The target is a thioesterase from Minwuia, or possibly one domain of it: MVRAEQCDHFGHMNVQFYDAALSDAFLHMLSLIGLGPAVVKQRRLGLAAVSMELKFRRELRPGDLYMVETGFLEVTERQVHTAHRMTRLTDGVLALNAHSLGFPFDLEARKRTIMPDDILAAARTFVAPKEAFGL

The starting binder is a nanobody, numbered sequentially along its chain: QVQLVESGGGLVQAGGSLRLSCAASGFTFRIVIMHWYRQAPGKEREWVAAIGERGDNTHYADSVKGRFTISRDNAKNTVYLQMNSLKPEDTAVYYCNVIALDRFGDPDQYWGQGTQVTVSA

Modelled complex:
């Protein structure tokens, strides 16, 4: 639900709160594929962002309910193309969609790396066509 | 509490088949990605296969593609590994694995105790 403190002076959801909602959904997905808590930290593996594009389709206002859907457009051992869809639940309208490019990153060596096969396979279970995200 | 119990291992001649099962409890099975790993004596544990929540998204290590099939039965909270055309190099302890939410809602990784598969020449 959109709250008043999440909105700007025009009563619309602030850009920074869109980013927070997308990040929560993305972090949940990362946990499910094995890029989450301490067990996976032993691999010292993360995803580093290159770019992100957000497209605002309809404004959200206080009291609006929304859902965020996150997945991948493409995943390879060297690159991920992430996508997001935010839908206003009262009428099913697309409020925002986004996509981003990133790559697996070795947190210890601080450089690009190859995604391990098990994590790559798990990530591939979240691949969907761009139409699933309104893109 | 999360529990994973593998079964179906045994001794089989090269070229033979085995079907492994992993019975799961203590978490919401239908929303998780299930994995099989194996560990041969003196070697690091290696990933074998993964299956998405609905069973229609399967992925395999190159060494087993075309020979192994992962499947799941969400009504029975069970994941399977059908192993065909077995080779001596498939000899290992096979483990099922899941990332599932703990009692505080935090994701954690869980392993079964494993089942031994031995493939004789």
């Amino acid at each position: 639900m959109v709250r008043a403190e999440q909105c700007d002076h025009f009563g619309h959801m602030n850009v920074q709160f869109y980013d927070a909602a997308l990040s929560d959904a993305f972090l949940h997905m990362l946990s499910l594929i094995g890029l989450g808590p301490a067990v996976v930290k032993q691999r010292r593996l993360g995803l580093a962002a290159v770019s992100m594009e957000l497209k605002f389709r309809r404004e959200l206002r206080p009291g609006d309910l929304y859902m965020v859907e996150t997945g991948f457009l493409e995943v390879t051992e060297r690159q991920v193309h992430t996508a997001h869809r935010m839908t206003r639940l009262t009428d099913g309208v697309l409020a925002l969609n986004a996509h981003s490019l990133g790559f697996p990153f070795d947190l210890e060596a601080r450089k690009r790396t190859i995604m391990p096969d098990d994590i790559l396979a798990a990530a591939r279970t979240f691949v969907a066509p761009k139409e699933a995200f309104g893109l | 509490q999360v529990q994973l119990v593998e079964s179906g291992g045994g001794l089989v001649q090269a070229g033979g088949s085995l079907r492994l099962s992993c019975a799961a409890s203590g978490f919401t099975f239908r929303i998780v990605i299930m994995h099989w790993y194996r560990q041969a004596p003196g070697k690091e544990r290696e990933w074998v296969a993964a299956i998405g929540e609905r069973g229609d998204n399967t992925h395999y290590a190159d060494s087993v593609k075309g020979r192994f099939t992962i499947s799941r039965d969400n009504a029975k909270n069970t994941v399977y590994l059908q192993m065909n055309s077995l080779k001596p190099e498939d000899t290992a302890v096979y483990y099922c694995n899941v990332i599932a939410l703990d009692r505080f809602g935090d994701p954690d990784q869980y392993w079964g105790q494993g089942t031994q598969v031995t493939v004789s020449a």

All structures and binding effects described here come from computation, not from measurement.

The first trial, I33->L + I99->K, is predicted to weaken binding greatly. In the starting design, binder I33 in CDR1 rests against target I33, A122 and F126, while binder I99 in CDR3 grazes target S31, L32 and G34. The variant cannot be placed reliably on the target. Reshaping a hydrophobic contact or bringing a charge near it could each be responsible, and neither substitution is kept.

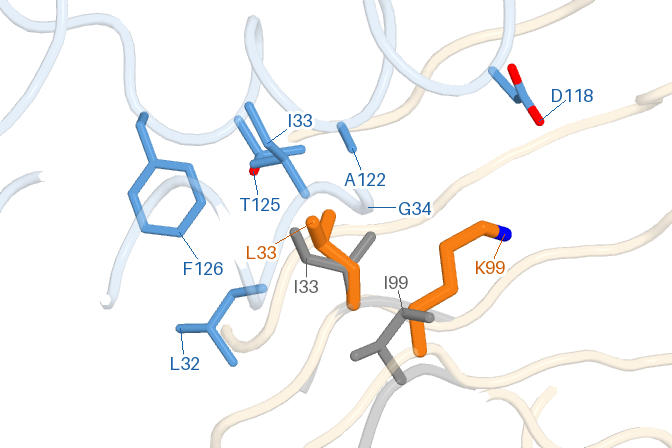
I33->L + I99->K overlaid on the starting pose near target L32, I33, A122 and F126, with old side chains gray, new ones orange and target residues blue. The close-ups each come from a single predicted structure, whose polar contacts are dashed; only those that persist from model to model count as bonds in the text.

A100->Q, also made on the starting design, underperforms by a wide margin in silico. This CDR3 alanine has no consistent contact with the target, yet with glutamine the model finds no dependable binding mode. The contacts do not explain the loss, though an effect on loop shape is possible.

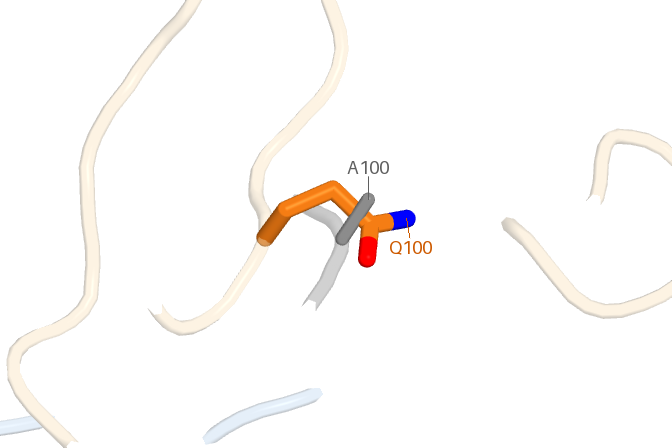
A100->Q, with no target residue close enough to be drawn.

N57->S brings a predicted gain. Both asparagine and serine at this CDR2 position lie against target T125, so the partner is unchanged. The smaller polar side chain may simply sit more comfortably against the helix. This variant becomes the working design.

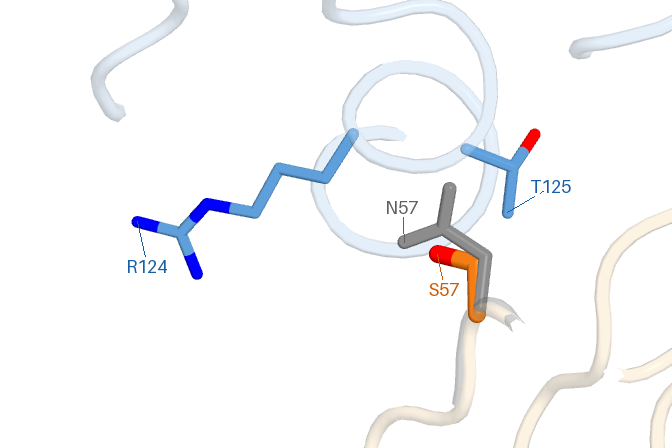
N57->S beside target R124 and T125.

V32->R + A100->Q ranks far worse than the working design. Neither binder V32, in CDR1, nor A100 has a steady partner beforehand, and the variant has no trustworthy pose. Since A100->Q alone produced a similar loss, the trial says little about arginine. Both are dropped.

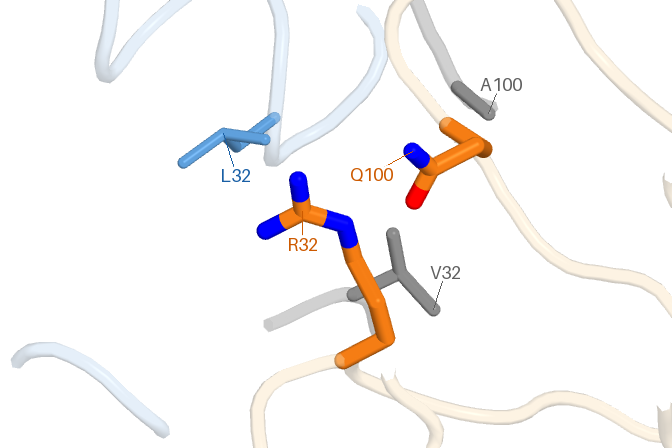
V32->R + A100->Q near target L32.

F29->Y + I33->V is predicted to strengthen binding. Binder position 29, in CDR1, makes no lasting contact with either ring. The shorter V33 keeps target A122 and F126 but gives up target I33. Meanwhile, binder I99 settles against target L32 and I33, and the backbone of binder G105 hydrogen-bonds to target H28. Trimming position 33 may let CDR3 move closer, although a contribution from Y29 cannot be excluded. Both substitutions enter the working design.

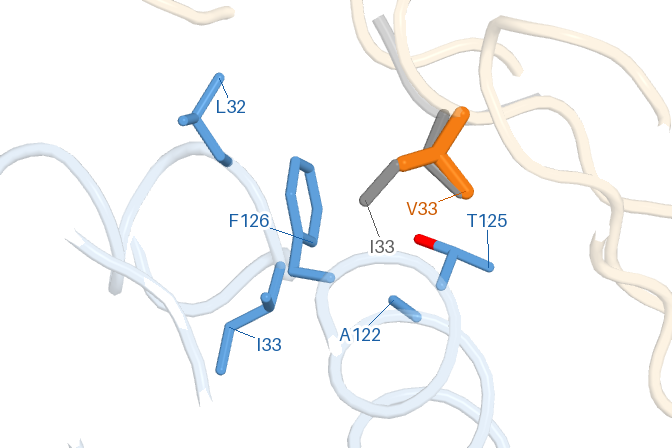
I33->V among target L32, I33, A122, T125 and F126.

G52->S + I99->L gives a large predicted loss. In CDR2, serine presses on target T125, which glycine only brushed. L99 retains the isoleucine's partners, target L32 and I33, but binder H35 loses touch with target D118. Crowding at position 52 or altered branching at 99 might shift the binder. The working design stays as it is.

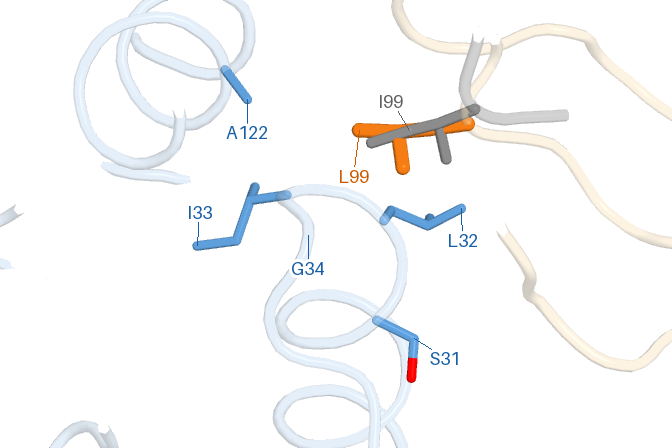
I99->L near target S31, L32, I33 and G34.

S57->L + I99->V likewise ranks far worse and is discarded. L57 still meets target T125, whereas the shorter V99 holds target L32 but no longer reaches target I33. The contact between binder H35 and target D118 again disappears. The cost could come from thinner hydrophobic packing, a poor fit for leucine at 57, or both.

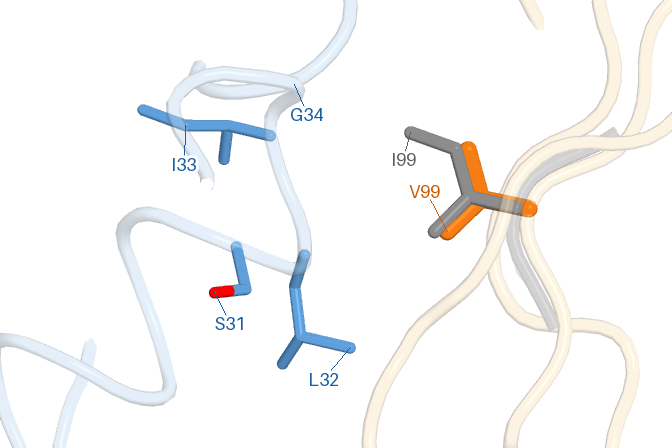
I99->V beside target S31, L32, I33 and G34.

S57->R + G105->D leaves predicted binding about the same. R57 stays against target T125 and adds hydrogen bonds to the backbone of target R124 and V127. In CDR3, D105 preserves the bond to target H28, which uses the binder's backbone, and binder L101 gains contact with target L32. The new interactions may only repay the cost of ordering and desolvating charged side chains. Neither substitution is adopted.

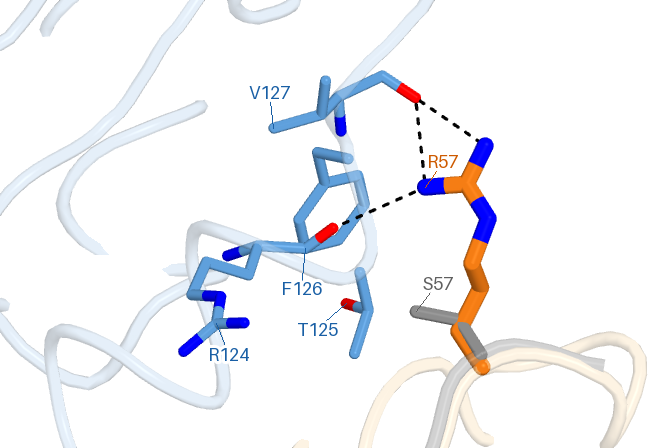
S57->R alongside target R124, T125, F126 and V127.

V32->F + D56->G performs on a par with the working design in silico. Binder V32 by now touches target L32, and phenylalanine does the same without finding another partner. Position 56, in CDR2, has no stable contact before or after. The H35 contact with target D118 and the G105 bond to target H28 both vanish without evident net cost. The pair is set aside.

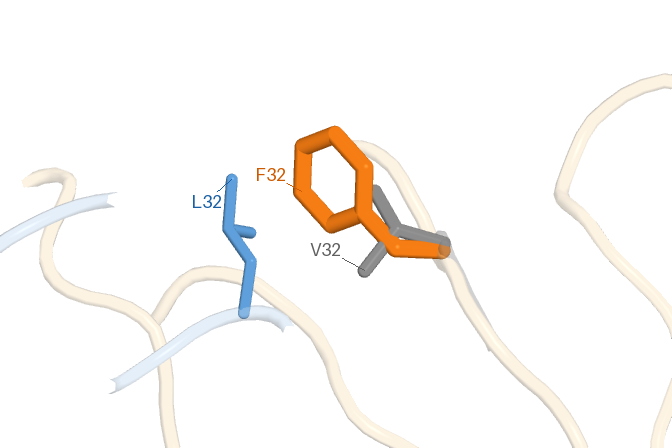
V32->F next to target L32.

S57->Y + Q109->L is predicted to weaken binding sharply. Y57 spreads across target R124 and T125. In CDR3, Q109 skims target G34 and V39, whereas leucine skims only V39, and binder P107 loses contact with target H28. The bulky ring may displace the binder, or the glutamine may help support CDR3. Both substitutions are rejected.

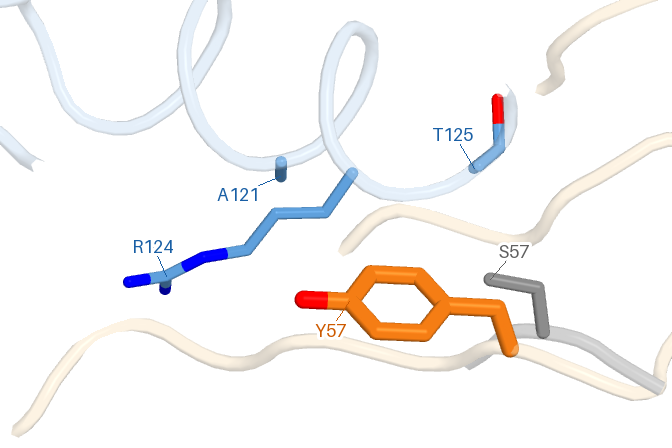
S57->Y near target A121, R124 and T125.

I51->L makes no appreciable difference in silico. Either side chain at this CDR2 position has only a glancing contact with target T125, consistent with a peripheral role. The working design keeps isoleucine.

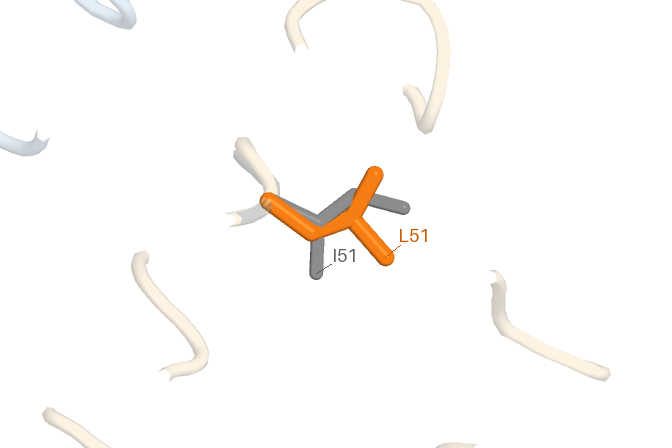
I51->L, with no target residue within drawing range.

V32->F + I99->P outperforms the working design in silico. This time F32 reaches both target L32 and F126, bridging hydrophobic side chains on separate helices. P99 keeps target L32 and exchanges target I33 for G34.

CDR3 contacts shift more widely: binder L101 gains target L32, D102 gains P37, and D108 gains G36. Binder H35 lets go of target D118, while G105 and P107 release target H28. Proline restricts the backbone and may favor this new loop arrangement. The earlier neutral result with V32->F points toward proline or the combination, but neither is tested alone. Both are carried forward.

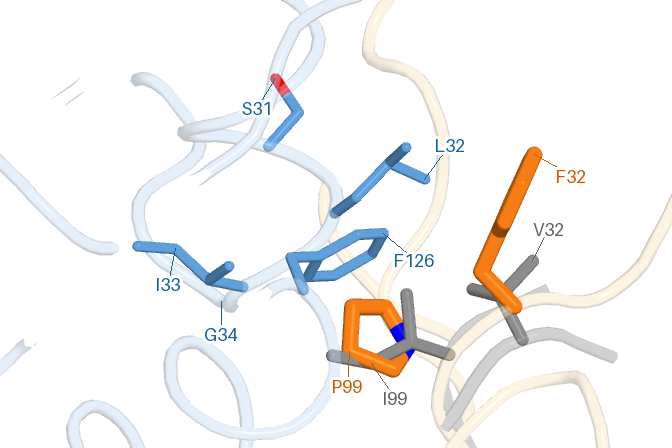
V32->F + I99->P among target S31, L32, I33, G34 and F126.

D56->G + D108->E produces a predicted loss. Position 56 again has no regular partner. Binder D108, however, nestles against target G36, P37, A38 and V39 and hydrogen-bonds to the backbone of A38 and V39, while glutamate sustains none of this. Binder L101 and D102 also lose their contacts, although P107 picks up target S31 and P37.

Aspartate is well suited to capping the exposed backbone NH groups at the start of a helix, and an extra methylene probably spoils that geometry. D108->E is thus the likelier cause. The working design is unchanged.

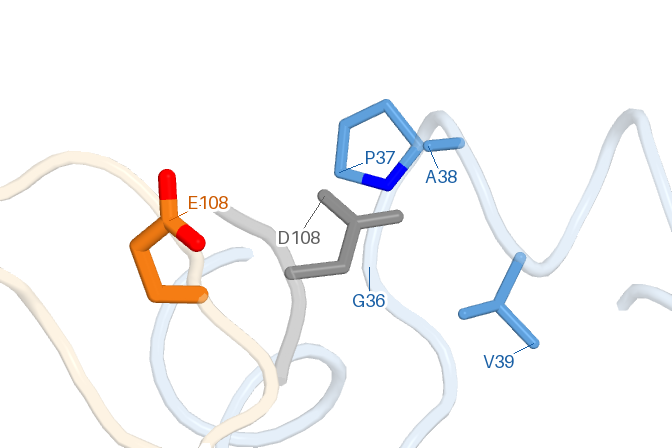
D108->E beside target G36, P37, A38 and V39.

F32->R + A100->Q ranks about level with the working design. R32 touches the same target L32 and F126, plausibly through the aliphatic part of its side chain. Q100, like alanine, only grazes target S31 and L32. The same residues at 32 and 100 gave a large predicted loss earlier, so their effect evidently depends on the rest of the binder. They are not retained.

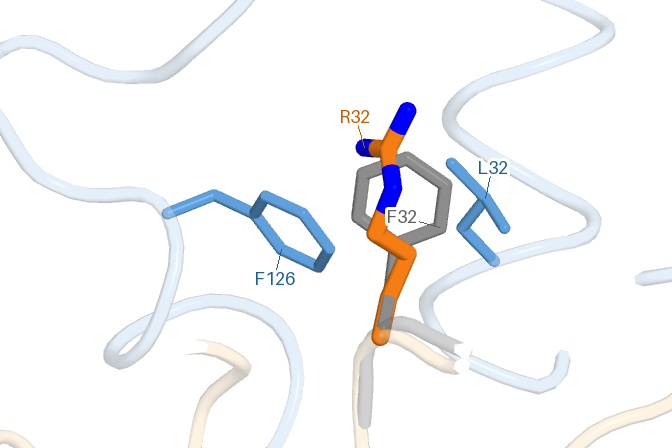
F32->R against target L32 and F126.

P99->N + A100->Q yields neither a clear predicted gain nor a loss. N99 keeps target G34 but leaves target L32, which Q100 now contacts more fully. Binder Q109 gains target V39, while L101 and D102 lose their partners and D108 loses its bond to the V39 backbone. These exchanges may balance, and proline appears not to be indispensable. The working design stands.

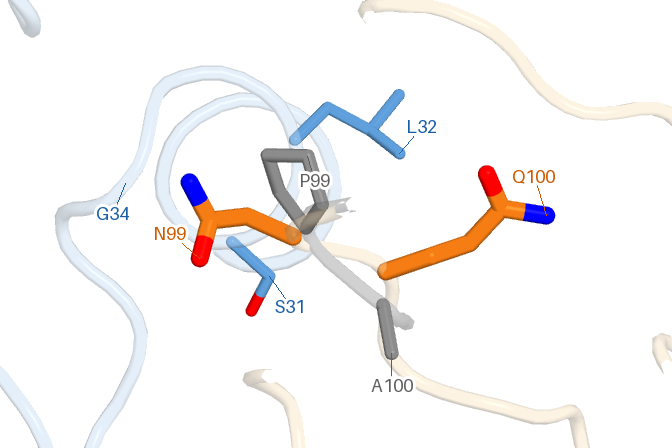
P99->N + A100->Q near target S31, L32 and G34.

The best design overall carries F29->Y + V32->F + I33->V + N57->S + I99->P. It ranks far better than the start in silico, and its interface is predicted with confidence: QVQLVESGGGLVQAGGSLRLSCAASGFTYRIFVMHWYRQAPGKEREWVAAIGERGDSTHYADSVKGRFTISRDNAKNTVYLQMNSLKPEDTAVYYCNVPALDRFGDPDQYWGQGTQVTVSA

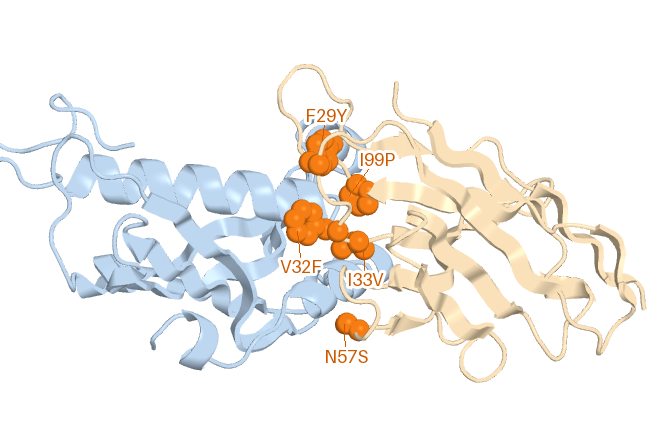
The whole final complex, with the target pale blue, the binder pale orange and side chains that differ from the start as orange spheres.

The predictions favor a binder that engages both the target's D117 to F126 helix and its H28 to V39 stretch. Along that helix, the binder's framework supplies aromatic side chains: Y37 hydrogen-bonds to target D118, and W47 covers D117, D118 and A121. Binder H59 meets target A121 and R124. These positions were never varied, so their importance is inferred from contacts alone. A compact hydrophobic V33 suits target A122 and F126, and a small polar S57 suits target T125, although arginine also appears tolerated at 57.

Target L32 gathers nonpolar surface from binder F32, P99 and L101, with the side chain at 32 preferably long enough to reach target F126 as well. Further along CDR3, D102 meets target P37, R103 hydrogen-bonds to target H28, and a short aspartate at 108 fits the backbone of target A38 and V39.

The predictions argue against lengthening D108, and against glutamine at 100 in the starting context. Leucine at 33, serine at 52, leucine or tyrosine at 57, lysine, leucine or valine at 99, and leucine at 109 also warrant caution, although each appears only in a paired substitution and cannot be blamed individually.